User: The target is the regulatory protein RecX, or possibly one domain of it, from an unclassified Chloroflexota bacterium. The binder is a 68-residue minibinder.

Target sequence: MQENSEGLLDNDETILVMVHKRIRKRAGYDLDSEDITRALGELGYPLTEDEVLEGLGHLKREGYIRAFEDTDETVRRNPRIVRYWGLEITPEGAMKAIDLMNQFRYGA

Starting binder: SEEDLTAKERRLVRQLRDYLRARKEQGNLELAVKKLVRYANSKYSDEEEREKFLDIVAAVLKEVLREQ

Structure prediction before any mutation:
Amino acid sequence: MQENSEGLLDNDETILVMVHKRIRKRAGYDLDSEDITRALGELGYPLTEDEVLEGLGHLKREGYIRAFEDTDETVRRNPRIVRYWGLEITPEGAMKAIDLMNQFRYGA
Amino acid sequence: SEEDLTAKERRLVRQLRDYLRARKEQGNLELAVKKLVRYANSKYSDEEEREKFLDIVAAVLKEVLREQ
């Protein structure tokens, strides 16, 4: 039942579009997960850092981005990713981001 | 040497190896190294920490370059 939100991006898609936009704007490419969280908040689409980390993890696994992972080594058995850094977008990710932005434009 | 590295640093080495290999295959190795240097300068205000990171990058780079 949900609302009319079927045209809204899920978190993964929104994060990918943000990565694409920020990479195009930044020389030097020092983009990390905190930068993404902040940028989304500034646009009125606030995700928690954990939600951003989860989405970046999915995007990396699917081959849409590359990133280094910082883990919390104090967690004994399952080190937890607490930060992605050195974010880059793959060609597949860039194409997907462009498709998603077109859907926003025409998905009414 | 690996014996002197923390678990976090050993994970960094593994990630750097994969990253630099991929960038070498793409012909982008110089840009990749420049980005890592820029990151180190931004991330580490303490010179000893910065030098440690860059020493790790250099060691992995040497390893990757020997593979061809």
């Amino acid at each position: 039942m949900q609302e009319n939100s079927e045209g809204l991006l899920d978190n993964d898609e929104t994060i990918l579009v943000m990565v694409h936009k920020r990479i195009r704007k930044r020389a030097g490419y020092d983009l990390d997960s905190e930068d993404i969280t902040r940028a989304l908040g500034e646009l009125g689409y606030p995700l928690t850092e954990d939600e951003v980390l989860e989405g970046l993890g999915h995007l990396k696994r699917e081959g849409y981005i590359r990133a280094f992972e910082d883990t919390d080594e104090t967690v004994r058995r399952n080190p937890r990713i607490v930060r992605y850094w050195g974010l880059e977008i793959t060609p597949e990710g860039a194409m997907k981001a462009i498709d998603l932005m077109n859907q926003f434009r025409y998905g009414a | 040497s690996e014996e002197d590295l923390t678990a976090k640093e050993r994970r960094l080495v593994r990630q750097l190896r994969d990253y630099l290999r991929a960038r070498k295959e793409q012909g982008n190795l110089e840009l990749a190294v420049k980005k890592l240097v820029r990151y180190a300068n931004s991330k580490y205000s303490d010179e000893e920490e910065r030098e440690k990171f860059l020493d790790i990058v250099a060691a992995v780079l040497k390893e990757v370059l020997r593979e061809q």

Where does it sit?

Advisor: Its three helices cover target strand residues Phe68, Glu69 and Trp85, with charged residues such as Glu73, Arg83 and Glu88 around them. All structures and outcomes here are computed, with nothing measured experimentally.

User: Swaps always name binder residues. What does Leu16→Arg + Arg38→Gln do? Leu16 rests on target Phe68, while Arg38 grazes target Ala27 and Gly28.

Advisor: The modelled interface deteriorates sharply, and the mutant has no reliable placement. A charge pushed against the Phe68 ring is the likelier cause, though the swaps are not separated.

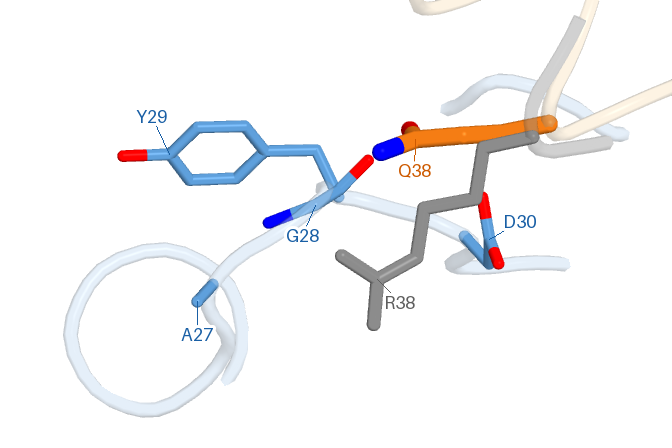
Arg38→Gln overlaid on the earlier pose near target Ala27 and Gly28, with the old side chain gray, the new one orange and target residues blue. In every panel, a dashed line is a polar contact in that particular model; the discussion ignores those that don't recur across predictions.

User: And Lys8→Phe + Arg11→Trp + Leu16→Phe + Gln26→Leu? Lys8 brushes target Asp70 and Glu73, Arg11 meets target Glu73 and Pro79, Leu16 touches target Phe68, and Gln26 has no regular partner.

Advisor: Predicted binding is far weaker, with no dependable pose. Removing positive charges beside acidic residues may hurt, as may extra bulk at 16.

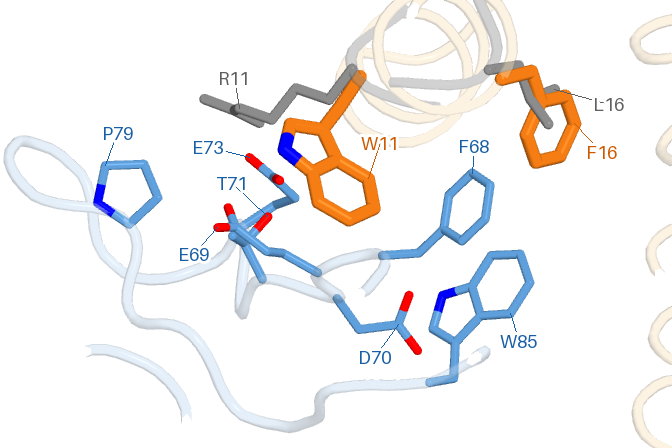
Arg11→Trp and Leu16→Phe overlaid on the earlier pose near target Phe68, Glu73 and Pro79.

User: What about Arg11→Gly + Leu36→His? Arg11 forms a salt bridge with target Glu73, and Leu36 lies against target Trp85.

Advisor: The modelled interface deteriorates, and the pose is uncertain. Glycine cannot bridge and may loosen the helix, while histidine brings polarity to a hydrophobic contact.

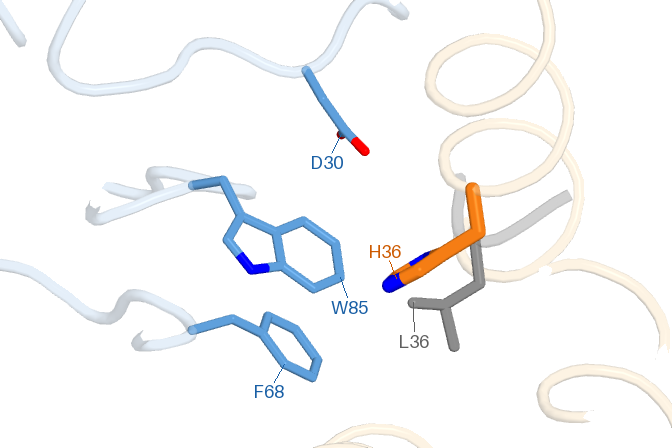
Leu36→His with target Asp30, Phe68 and Trp85.

User: Next is Leu16→Arg + Arg23→Lys + Arg38→Gln + Tyr39→Phe. Leu16 touches target Phe68, Arg23 pairs with target Glu88, and Arg38 skims target Gly28. Tyr39 lies on target Trp85 and Arg83, hydrogen-bonding to the latter.

Advisor: Predicted binding is much weaker, again without a trustworthy pose. The first mutant's swaps recur here and may suffice to explain it.

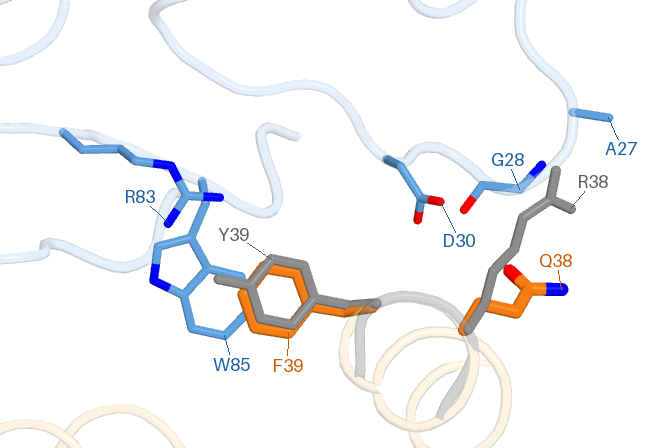
Tyr39→Phe and Arg38→Gln overlaid on the earlier pose near target Gly28, Arg83 and Trp85.

User: How does Arg11→Glu + Leu16→Tyr + Leu36→Phe + Tyr39→Phe fare? Those positions contact target Glu73, Phe68, Trp85 and Arg83, respectively.

Advisor: The modelled interface deteriorates badly, leaving no credible pose. Glu11 could repel target Glu73, and rings replacing both leucines could crowd the target's aromatics.

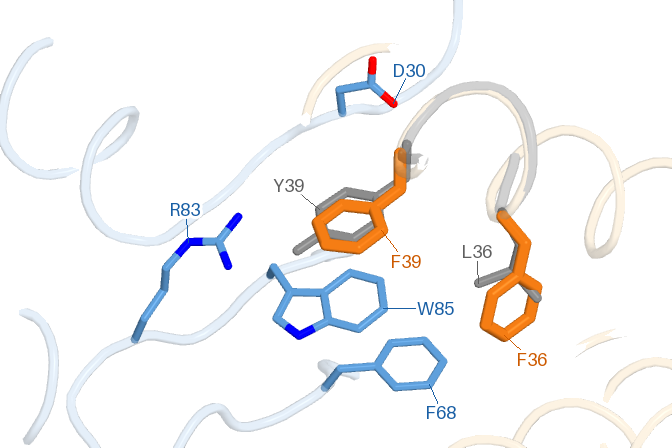
Tyr39→Phe and Leu36→Phe overlaid on the earlier pose near target Phe68, Arg83 and Trp85.

User: What of Gln26→Glu + Lys43→Arg? Gln26 has no consistent contact, and Lys43 sits near the like-charged target Arg83.

Advisor: The modelled interface improves, making this mutant the running best. Glu26 bridges to target Arg66. Arg43, though still near Arg83, pairs with target Asp70 and leans on target Trp85. Either new charge pairing could help, apparently outweighing the lost Leu36 contact with Trp85 and Tyr39 hydrogen bond to Arg83.

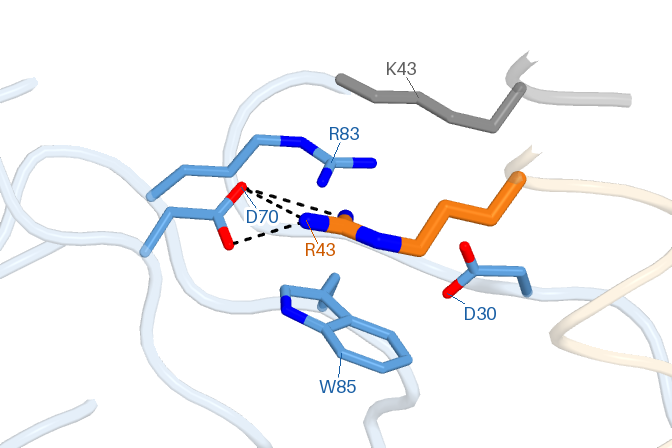
Lys43→Arg with target Asp70, Arg83 and Trp85.

User: From there, Leu12→Gln + Arg43→Lys? Leu12 just reaches target Trp85, and Arg43 touches target Asp70 and Trp85.

Advisor: Predicted binding is weaker. Lys43 keeps the same partners, whereas Gln12 has no lasting contact. That suggests 12 prefers a hydrophobic residue, although the lysine may contribute.

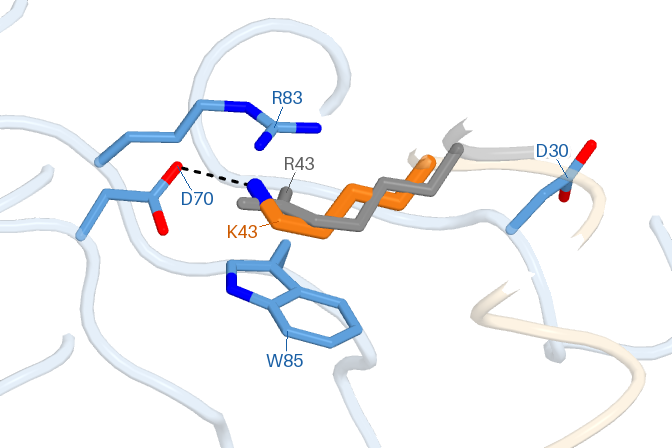
Arg43→Lys with target Asp70, Arg83 and Trp85.

User: And Tyr19→Phe + Tyr39→Met? Both tyrosines hydrogen-bond to target Glu88. Tyr19 also touches target Arg66 and Phe68, and Tyr39 covers target Tyr29, Asp30, Trp85 and Gly86.

Advisor: This pair makes the modelled interface deteriorate. Phe19 retains only Phe68, and Met39 keeps Asp30, Trp85 and Gly86. Losing both hydroxyl bonds to Glu88 without replacement is a plausible cause.

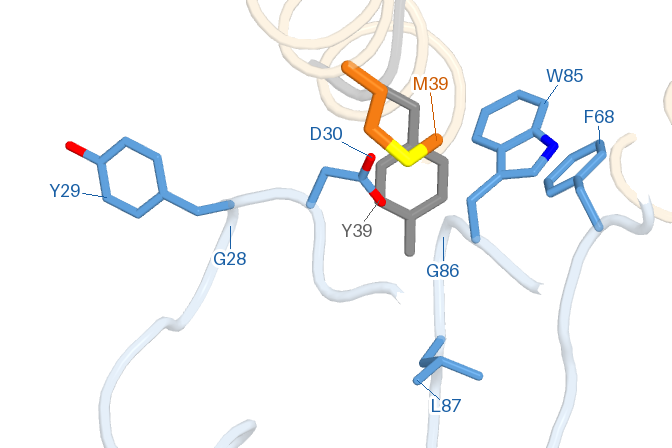
Tyr39→Met with target Asp30, Trp85 and Gly86.

User: What happens with Arg23→His + Tyr39→Leu? Arg23 bridges to target Glu88 but presses against the positive target Arg66. Tyr39 has the contacts just described.

Advisor: Predicted binding is stronger, and this becomes the running best. His23 hydrogen-bonds to Glu88, probably with less repulsion from Arg66, which binder Ala22 now touches. Leu39 fits against target Asp30, Trp85 and Gly86, so the tyrosine is dispensable here. The credit stays shared.

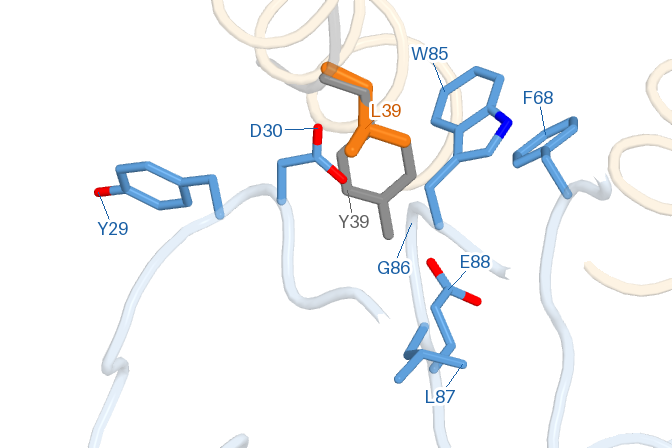
Tyr39→Leu with target Asp30, Trp85 and Gly86.

User: Now Leu12→Ile + Gln15→Asp + Tyr19→Met + Ala22→Gly. Leu12 grazes target Phe68. Gln15 touches it and hydrogen-bonds to the target Glu69 backbone. Tyr19 contacts target Phe68 and Glu88, and Ala22 meets target Arg66.

Advisor: The modelled interface improves, so all four swaps enter the running best. Ile12 settles onto Phe68, Met19 stretches across target Arg66, Ala67 and Phe68, and Gly22 only skims Arg66. Asp15 keeps the backbone bond and pairs with target Lys60, despite Glu69's nearby negative charge. Binder Arg14 also bridges to Glu69. Closer packing and new charge pairs probably act together.

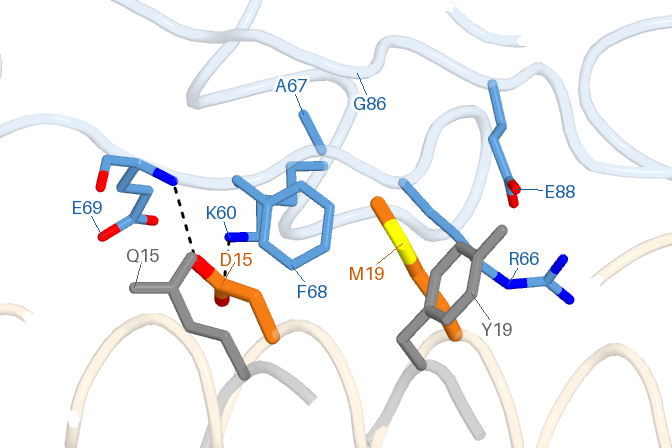
Gln15→Asp and Tyr19→Met with target Lys60, Arg66, Phe68 and Glu69.

User: What about Lys35→Gly + Leu39→Ile? Lys35 brushes target Gly28, and Leu39 touches target Asp30, Phe68, Trp85 and Gly86.

Advisor: The result is weaker predicted binding. Gly35 makes no steady contact, and Ile39 loses Phe68 and Gly86. Branching nearer the backbone may fit poorly, and glycine may destabilize the helix.

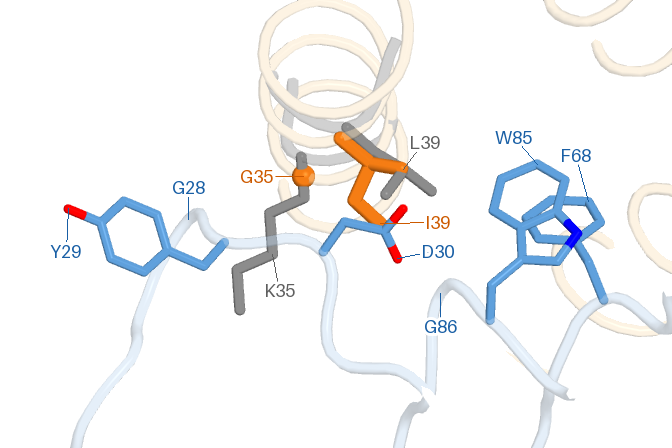
Leu39→Ile and Lys35→Gly with target Gly28, Phe68, Trp85 and Gly86.

User: And Lys8→Gln + Ala32→Trp + Leu39→Val + Arg43→Met? Lys8 touches target Glu73, Ala32 has no regular partner, and both Leu39 and Arg43 lie on target Trp85.

Advisor: The modelled interface deteriorates greatly. Gln8 hydrogen-bonds to target Glu69 and Thr71, and Met43 stays on Trp85. Trp32 and Val39 meet target Tyr29, but 39 loses all its former partners and binder Phe53 leaves target Phe68. Peripheral gains seemingly cannot replace central packing.

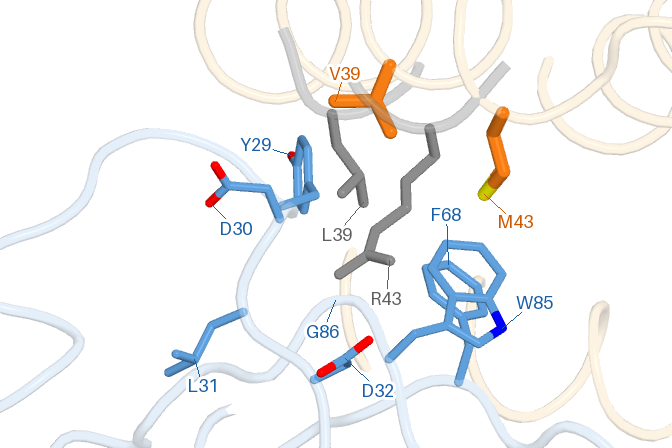
Leu39→Val and Arg43→Met with target Tyr29, Phe68 and Trp85.

User: How about Arg11→Leu + Ser42→Ala? Arg11 contacts target Thr71 and bridges to target Glu73, while Ser42 grazes target Asp30.

Advisor: Predicted binding is essentially unchanged, and the running best stays. Leu11 only brushes Thr71, while Ala42 sits against Asp30. Either the bridge matters little at this stage or the alanine offsets its loss.

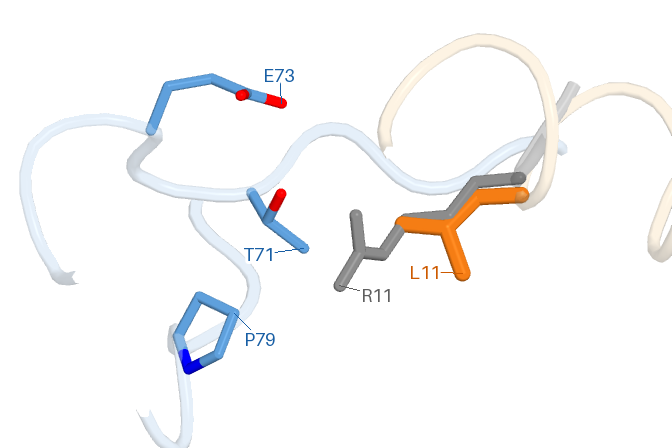
Arg11→Leu with target Thr71, Glu73 and Pro79.

User: Then Arg11→Tyr + Leu16→Ile + Tyr44→Phe + Phe53→Ala? Arg11 pairs with target Glu73, Leu16 touches target Phe68, Tyr44 touches target Trp85, and Phe53 reaches both rings.

Advisor: Here the modelled interface deteriorates. Tyr11 skims target Pro79 and Ile16 keeps Phe68, but Phe44 and Ala53 lose contact. Binder Ile12 also leaves Phe68, and Asp15 loses its backbone bond. Thinner cover over the aromatics is the likely problem.

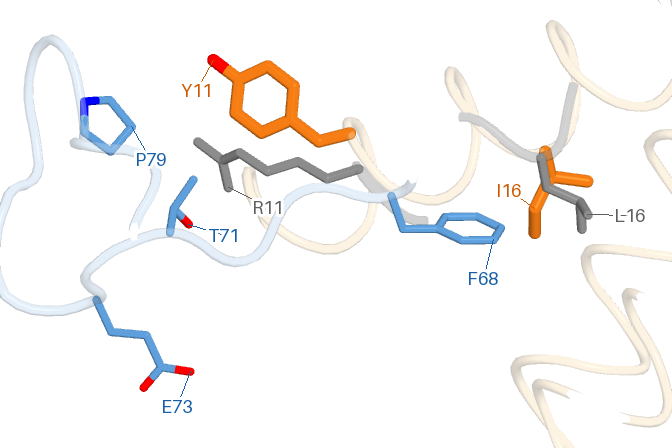
Arg11→Tyr and Leu16→Ile with target Phe68, Glu73 and Pro79.

User: What does Met19→Arg + Leu36→Met do? Met19 spans target Arg66 to Phe68, and Leu36 now rests on Phe68.

Advisor: The modelled interface holds about level, so neither swap is kept. Both new residues touch Phe68, and Arg19 adds a salt bridge to target Glu88 and a hydrogen bond to the target Gly86 backbone. Those gains may be cancelled as binder Asp15 loses its backbone bond and Phe53 leaves Phe68.

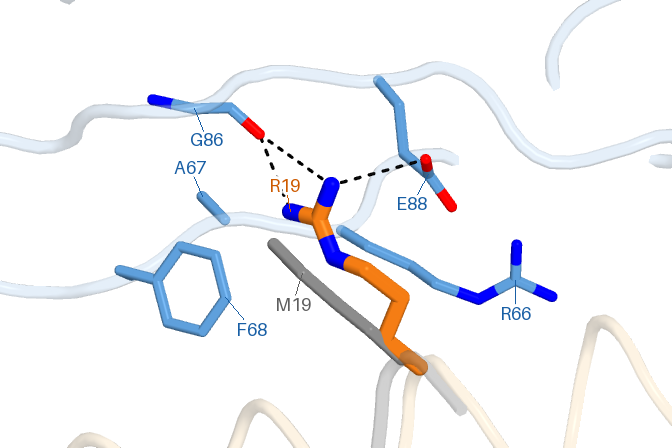
Met19→Arg with target Arg66, Phe68, Gly86 and Glu88.

User: And Asp15→Met + Leu36→Gln? Asp15 pairs with target Lys60 and bonds to the target Glu69 backbone. Leu36 touches target Phe68.

Advisor: Predicted binding is far weaker. Met15 lies against Phe68 and Glu69 but makes neither polar link, and binder Arg14 loses its Glu69 bridge. Gln36 still touches Phe68, though binder Leu39 no longer does. The broken polar network and an amide against the ring could both be costly.

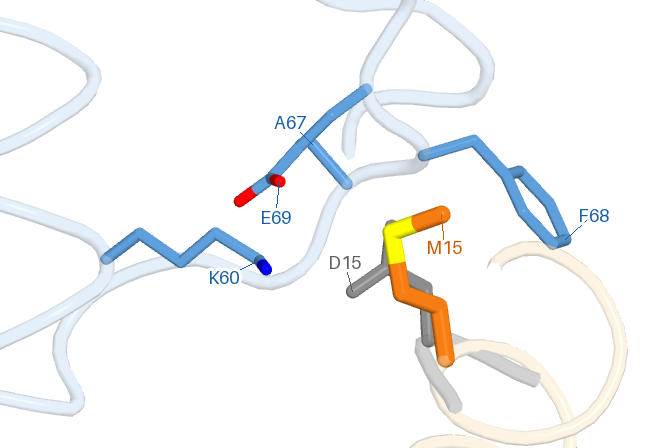
Asp15→Met with target Lys60, Phe68 and Glu69.

User: What of Met19→Tyr + Leu39→Tyr? Met19 covers target Arg66 to Phe68, and Leu39 touches target Asp30, Phe68, Trp85 and Gly86.

Advisor: Restoring the tyrosines makes the modelled interface deteriorate. Tyr39 keeps those partners, while Tyr19 trades Arg66 and Ala67 for target Glu88. Binder Ile12 and Phe53 lose Phe68, suggesting that the bulkier rings hold their neighbours away.

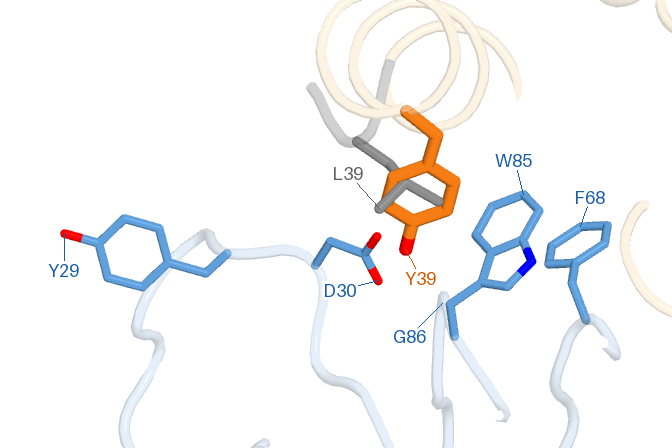
Leu39→Tyr with target Asp30, Phe68, Trp85 and Gly86.

User: And Leu16→Met + Lys35→Glu? Leu16 sits on target Phe68, and Lys35 just reaches target Gly28.

Advisor: Predicted binding is much weaker, and no pose is reliable. The old contacts do not explain so large a drop. Position 16 may need leucine's shape, or Glu35 may repel acidic target residues such as Asp30.

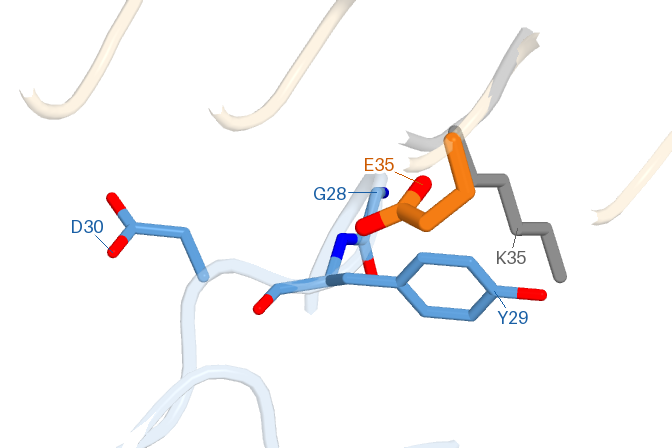
Lys35→Glu overlaid on the earlier pose near target Gly28, Tyr29 and Asp30.

User: Which design comes out best overall?

Advisor: The one carrying Leu12→Ile + Gln15→Asp + Tyr19→Met + Ala22→Gly + Arg23→His + Gln26→Glu + Tyr39→Leu + Lys43→Arg. Its predicted binding is far stronger than the start's, and its interface is modelled with confidence.

Final binder: SEEDLTAKERRIVRDLRDMLRGHKEEGNLELAVKKLVRLANSRYSDEEEREKFLDIVAAVLKEVLREQ

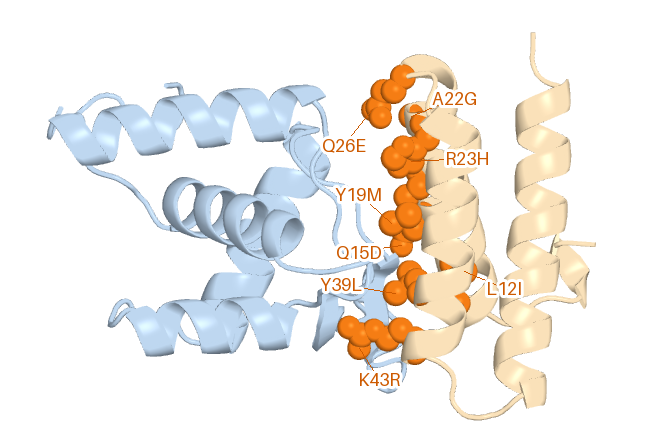
The final complex, with the target pale blue, the binder pale orange and side chains differing from the start as orange spheres.

User: So what does this target want from a binder?

Advisor: Every mutant combines swaps, so individual preferences are inferences. The predictions favor close hydrophobic cover of target Phe68 and Trp85. Binder Ile12, Leu16, Met19 and Leu36 surround Phe68, Tyr44 and Arg43 lie on Trp85, and Leu39 and Phe53 reach both. Leucine looks preferable at 39 and especially at 16, where every replacement comes with weaker predicted binding.

Around that core, they favor matched polar partners: binder Asp15 for target Lys60 and the Glu69 backbone, Arg14 for target Glu69, Glu26 for target Arg66, and His23 for target Glu88. There seems to be room for leucine at 11, and for arginine at 19 together with methionine at 36.

They argue against polar residues at binder positions 12, 16 and 36, rings at 16, isoleucine or valine at 39, glycine or glutamate at 35, a small residue at 53, and a hydrophobic replacement for Asp15.